Researcher: The target is FMN reductase (NADPH) 2 from Rhizobiaceae: MKVVVITGNLSRPSKTRAVADFMVDRVRASGNEASCWDLVDLHPHLGATVLPSSAAEIVKAALNDILASDVLVVGSPVYKASYTGLLKHLFDLVDMKALKGRYVIPFATGKASSHKPLVEASMEALFDFFEAQIHSRFIFALDEDFQNGALSENLRALVDRELDAARRAVSP

The starting design is a 69-residue minibinder: NSSQYDDNYSPVSSKDYDRALERAVEAYRNGMSLEAARARFAAALLSAGAEEVDDDDLWLLDYYIRRLR

Predicted structure:
Amino acid sequence: MKVVVITGNLSRPSKTRAVADFMVDRVRASGNEASCWDLVDLHPHLGATVLPSSAAEIVKAALNDILASDVLVVGSPVYKASYTGLLKHLFDLVDMKALKGRYVIPFATGKASSHKPLVEASMEALFDFFEAQIHSRFIFALDEDFQNGALSENLRALVDRELDAARRAVSP
Amino acid sequence: NSSQYDDNYSPVSSKDYDRALERAVEAYRNGMSLEAARARFAAALLSAGAEEVDDDDLWLLDYYIRRLR
């Protein structure tokens, strides 16, 4: 099983990237493959890419990883009640049929629980367009879920539970 | 906003933010004007530690008011 984590953070340090790094560590600890990309990894090339065929090699590598994943995790900080625009741009480069049936785990990080329904709806709309199999529970992490830049024990346990549930859903 | 490319920690806790929002929505439901509800929301956020209240905060209040259930 190969898990690819994509996060929409535009800088580091990043709460969103910290969740992704924890997920990668947990997936690898279970004997599975995992990789992570954020938009810092892809800067400045992603924003300069108009067509997939003209993408720089680093952007092509991220796109190929997405296409090769068994489970795709996509996380973003809340910006403007949504996920980040450059994250959307990355998915604009993905073929419309490429993610059909792909198991997708969306998550977001934000300052207030009142943002959760809005970012959840926009991320679900994106992966509904792709006809992906969307994980049933949306992970939303608040500033309080981090201690000294690391995930709290409660957030670690929640993420572990959702990763376990996804593993069962993909390989009953 | 100088930090739009960073995952910053809000100076206002999620609890205080959500409470300020809930109270402003409730004040509107009880007959306060939209303009007054926005001002109350902004004042509560500033009192809770916000350095400023931006259009995104006020948009979120307007969003929940428009979607009254």

How does it sit?

Modeller: Its N-terminal loop runs past target Lys15 and Asp143, helix 1 meets target Lys111 through Ser114, and helix 3 covers target Ala81, His115 and Leu118. These structures and all effects on binding are a model's predictions, plausible but unmeasured.

Researcher: What does proline do in place of the binder's Ser13, a loop residue grazing target Glu144?

Modeller: It is predicted to strengthen binding, so this variant becomes the incumbent, the design that substitutions are made in and compared with. Proline also just brushes Glu144, while binder Asp18 gains contact with target Ser113. Its ring may stiffen the approach to helix 1.

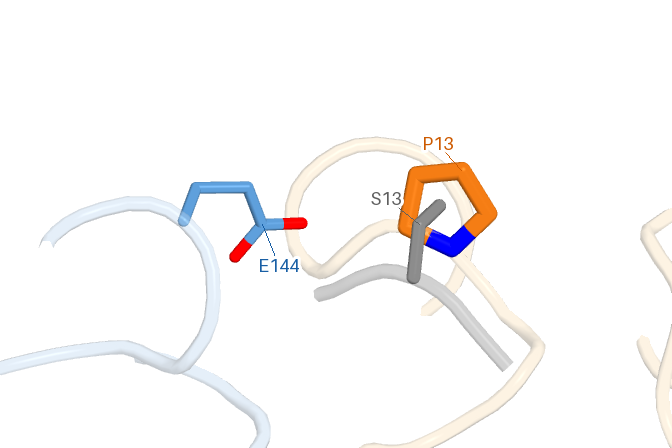
Proline (orange) in place of Ser13 (gray), with target Glu144 (blue). Only one of the repeated predictions is pictured each time, with dashes for its possible hydrogen bonds; the text follows the consensus of the predictions, so the two can differ.

Researcher: And glutamine in place of Tyr64? That helix 3 tyrosine lies against target Ser114 and Leu118 and hydrogen-bonds to the serine's backbone.

Modeller: Computed binding drops sharply, and the binder cannot be placed reliably. Glutamine can hydrogen-bond too, but probably cannot replace the ring's reach and broad surface.

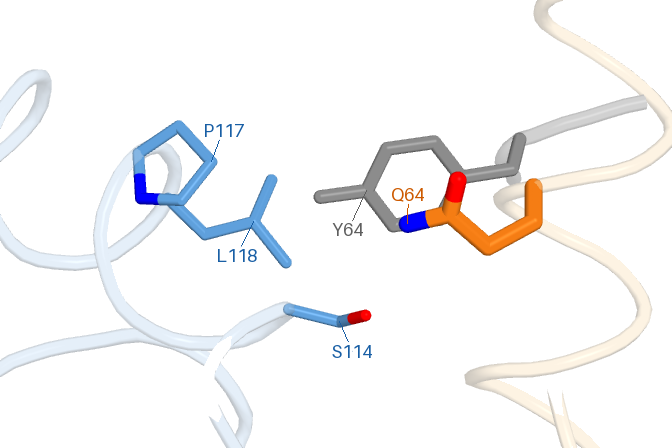
Glutamine in place of Tyr64, with target Ser114, Pro117 and Leu118.

Researcher: Alanine in place of Leu60, which rests on target His115 and Leu118 from helix 3?

Modeller: That ranks worse. Alanine holds no lasting contact, and the binder shifts: its Tyr17 and Tyr64 reach target His115, but its Trp59 leaves target Ala81 and Leu118. Bulk here seems to help seat the helix.

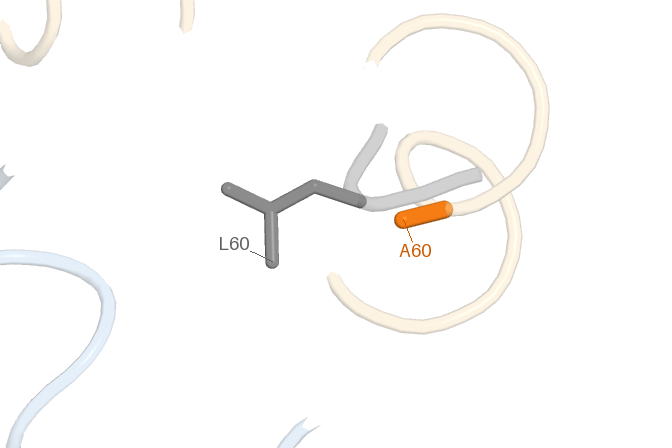
Alanine in place of Leu60, with the old binder laid onto the new pose and no target residue near enough to draw.

Researcher: What about proline in place of Leu21, in helix 1, which only skims target Ser114?

Modeller: The variant is far less likely to bind, by the model, and has no dependable pose. Proline lacks the backbone hydrogen that a helix uses for bonding, so it probably disrupts helix 1.

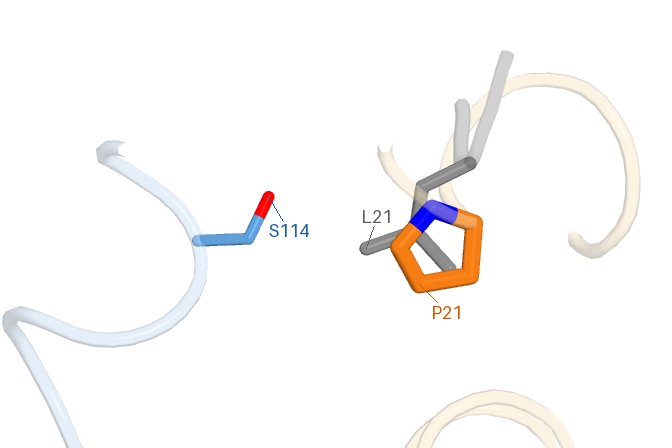
Proline in place of Leu21, laid onto the earlier pose, with target Ser114.

Researcher: Leucine in place of Asp18? From helix 1, the aspartate hydrogen-bonds to the backbones of target Ser113 and Ser114, and to the latter's side chain.

Modeller: This is predicted to destabilize the complex greatly. No convincing arrangement emerges, presumably because leucine's hydrocarbon side chain can accept none of those bonds.

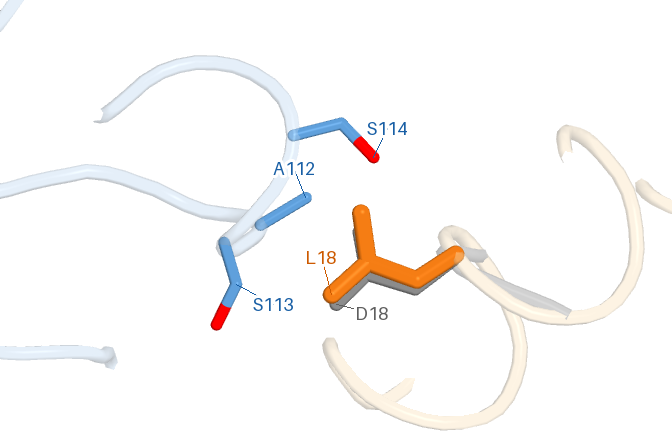
Leucine in place of Asp18, laid onto the earlier pose, with target Ala112, Ser113 and Ser114.

Researcher: And tyrosine in place of Leu60, the residue against target His115 and Leu118?

Modeller: Computed binding goes up, and Tyr60 joins Pro13 in the incumbent. The ring contacts target Ala81 and His115, and binder Tyr17 now touches and hydrogen-bonds to that histidine. A larger aromatic side chain may fill this space better.

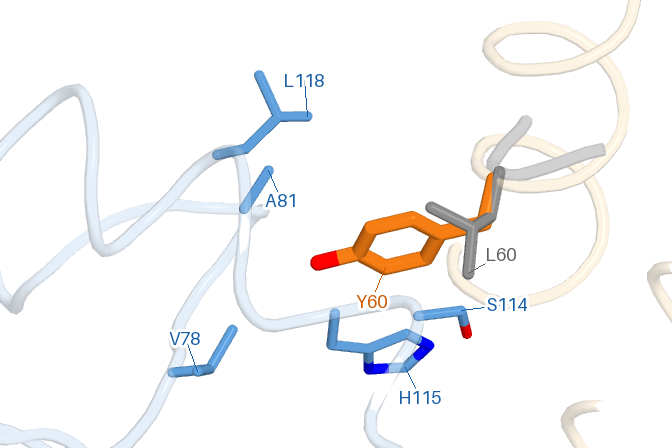
Tyrosine in place of Leu60, with target Ala81, His115 and Leu118.

Researcher: Phenylalanine in place of Asp18, the hydrogen-bond partner of target Ser113 and Ser114?

Modeller: It ranks far worse, with no trustworthy placement. A nonpolar ring apparently cannot stand in for a small carboxylate against these polar groups.

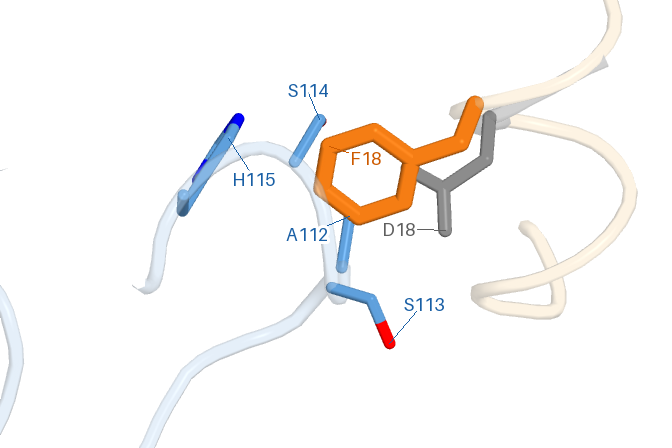
Phenylalanine in place of Asp18, laid onto the earlier pose, with target Ala112 through His115.

Researcher: What happens with glutamate in place of Tyr60, which spans target Ala81 and His115?

Modeller: Binding is predicted to weaken greatly. Glutamate forms a salt bridge with target Lys111, but binder Ser10 loses that lysine and binder Trp59 loses target Leu118. The charge pair seems a poor trade for the ring's packing.

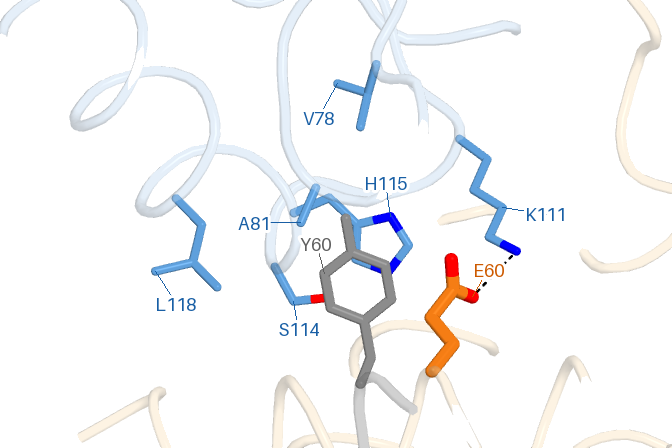
Glutamate in place of Tyr60, with target Ala81, Lys111, His115 and Leu118.

Researcher: Tyrosine in place of the binder's Ser14? This helix 1 serine touches target Leu142 and hydrogen-bonds to target Glu144 through both backbone and side chain.

Modeller: Computed binding falls steeply, and the pose is uncertain. There may be no room for so large a ring.

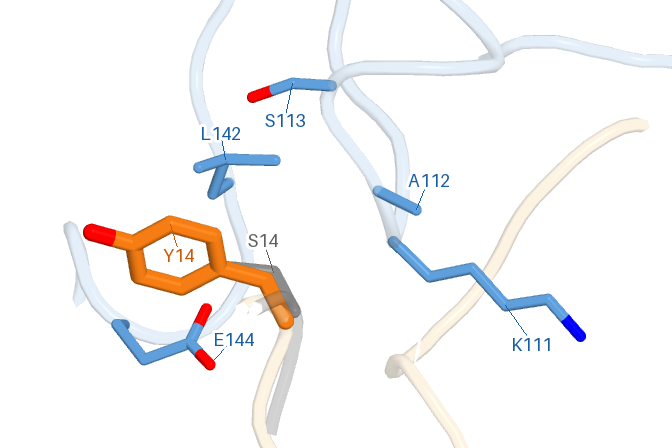
Tyrosine in place of binder Ser14, laid onto the earlier pose, with target Ser113, Leu142 and Glu144.

Researcher: And tyrosine in place of Asp6? In the incumbent, this loop residue hydrogen-bonds to target Ser11, pairs backbones with target Pro13 and touches target Ser14.

Modeller: That is predicted to destabilize the complex severely. Tyrosine lies against target Arg12 and Pro13 without those hydrogen bonds. Binder Asp7 and Asn8 gain contacts, but binder Tyr9 loses target Asp143. The aspartate probably pins the loop in a way that bulk cannot.

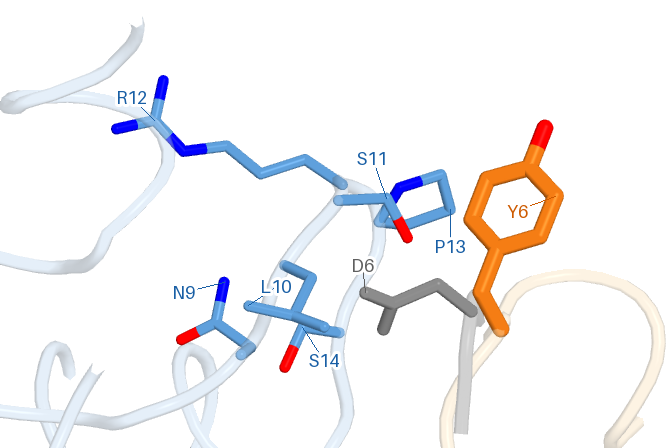
Tyrosine in place of Asp6, with target Asn9 through Ser14.

Researcher: With Tyr60 present, what does leucine do in place of Asp18, which still bonds to target Ser113 and Ser114?

Modeller: Again it ranks far worse. The binder adopts a different pose, with the leucine against target Arg12, suggesting that the aspartate's bonds help set its orientation.

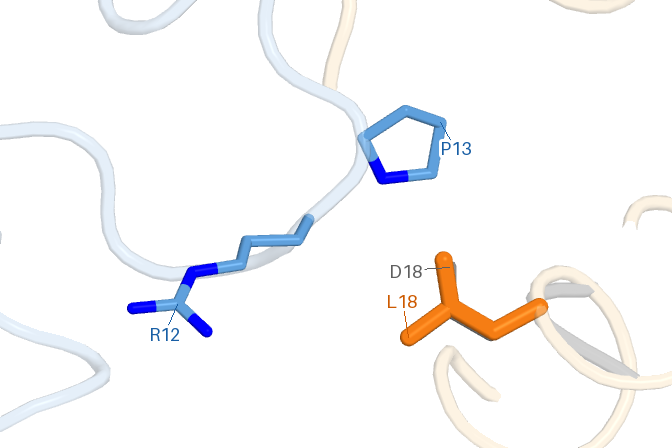
Leucine in place of Asp18, with the old binder laid onto the new pose beside target Arg12 and Pro13.

Researcher: Glutamine in place of Arg67, a helix 3 residue with no consistent target contact?

Modeller: The variant is more likely to bind, by the model, and becomes the incumbent, keeping Pro13 and Tyr60. Glutamine has no regular partner on the target either, so the contacts don't explain the gain.

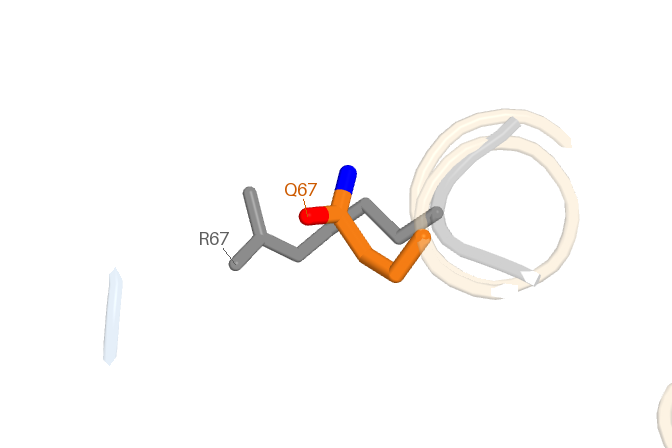
Glutamine in place of Arg67, with no target residue near enough to draw.

Researcher: What about alanine in place of Leu21, with its glancing contact to target Ser114?

Modeller: Computed binding goes far down. Alanine makes no persistent contact. Binder Tyr9 loses target Lys15 and Phe146, and binder Ser14 trades its side-chain bond to target Glu144 for bonds to target Ser113. Since alanine suits helices, the losses with both it and proline suggest that leucine's bulk supports the binder's own fold.

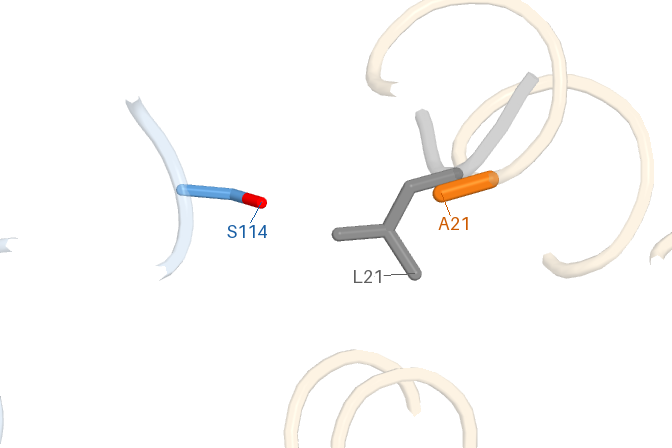
Alanine in place of Leu21, with target Ser114.

Researcher: Alanine in place of Asp6, which now hydrogen-bonds to target Ser11, Pro13 and Ser14?

Modeller: It is predicted to weaken binding. The pose shifts, alanine's backbone bonds to target Tyr79, and binder Tyr9 leaves target Phe146. As with tyrosine here, losing the carboxylate seems to unseat the loop.

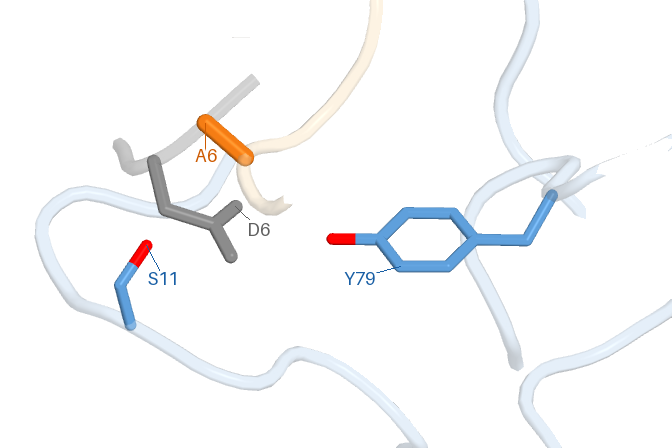
Alanine in place of Asp6, with the old binder laid onto the new pose beside target Ser11 and Tyr79.

Researcher: Tyrosine in place of Ser10? That loop serine touches target Lys111, and its backbone bonds to target Asp143.

Modeller: Computed binding is about unchanged, so the incumbent stays. Tyrosine keeps both contacts, and binder Asp6 adds a hydrogen bond to target Thr109. The position may be tolerant because its bond comes from the backbone.

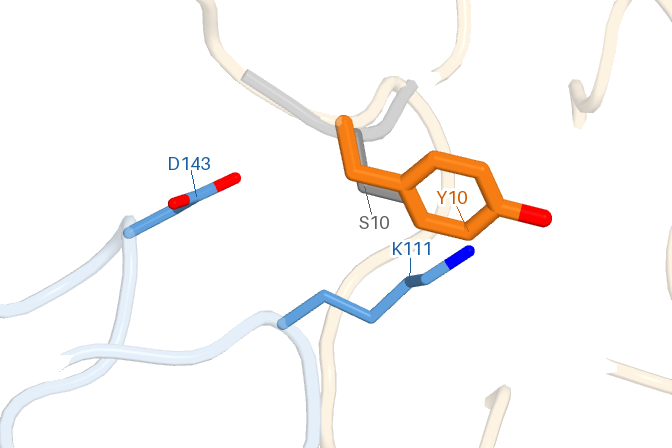
Tyrosine in place of Ser10, with target Lys111 and Asp143.

Researcher: And arginine in place of Tyr63, which leans on target Leu118 from helix 3?

Modeller: This ranks worse. Arginine still reaches that leucine, so the contacts alone give no reason. A flexible, charged side chain may cover it less well than a ring.

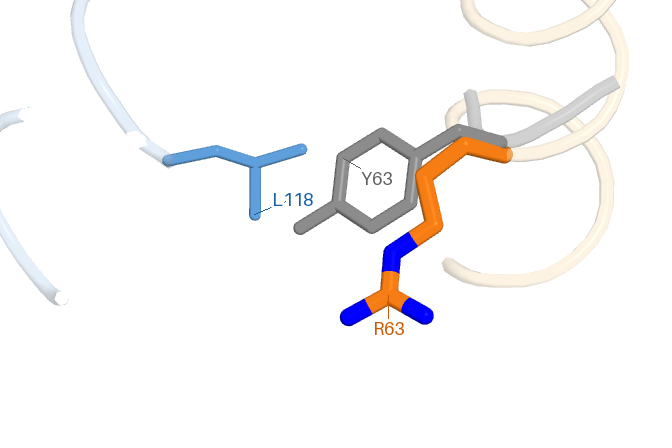
Arginine in place of Tyr63, with target Leu118.

Researcher: Histidine in place of Tyr17? From helix 1, the tyrosine lies along target Lys111, Ala112 and His115, hydrogen-bonding to the last.

Modeller: The substitution is predicted to destabilize the complex. Only the contact with target Ala112 survives, probably because the smaller ring lacks tyrosine's reach.

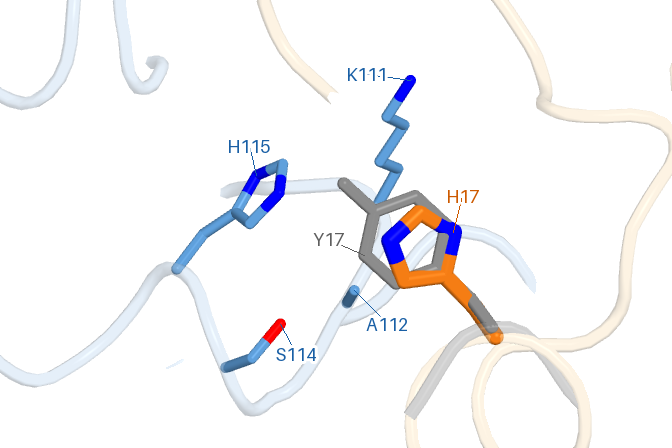
Histidine in place of Tyr17, with target Lys111, Ala112 and His115.

Researcher: Serine in place of Tyr60, the ring against target Ala81 and His115?

Modeller: By the model, that variant is much less likely to bind, and it finds no reliable pose. Serine keeps a hydroxyl but little else, which fits the apparent need for nonpolar bulk here.

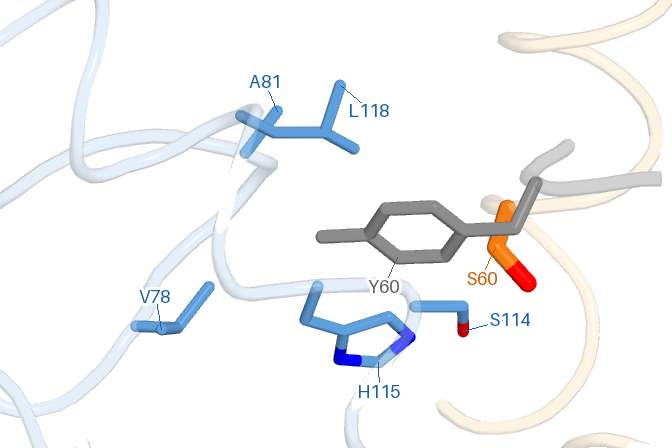
Serine in place of Tyr60, with target Ala81, His115 and Leu118.

Researcher: Which design is best overall?

Modeller: The incumbent carrying Pro13, Tyr60 and Gln67, which ranks far better than the start and has a confidently predicted interface: NSSQYDDNYSPVPSKDYDRALERAVEAYRNGMSLEAARARFAAALLSAGAEEVDDDDLWYLDYYIRQLR

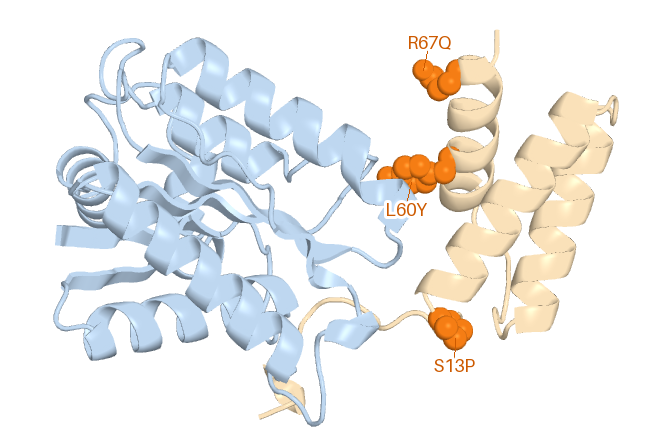
The final complex, with the target pale blue, the binder pale orange and the side chains that differ from the start as orange spheres.

Researcher: What does this target want from a binder?

Modeller: The predictions favor small polar anchors alongside an aromatic patch. The binder's anchors are Asp6, bonding to target Ser11 and Ser14; Asp18, bonding to target Ser113 and Ser114; and a compact Ser14 beside target Glu144. Its patch has tyrosines at 17, 60, 63 and 64, which with the unvaried Trp59 cover target Ala81 and much of the stretch from target Lys111 to Leu118.

At the margins, the predictions favor binder Pro13 before helix 1, Leu21 within it and Gln67, while position 10 accepts serine or tyrosine. They argue against nonpolar or aromatic replacements for the aspartate anchors, bulk at 14, proline or alanine at 21, and smaller or charged replacements for the patch's tyrosines, even when a salt bridge results.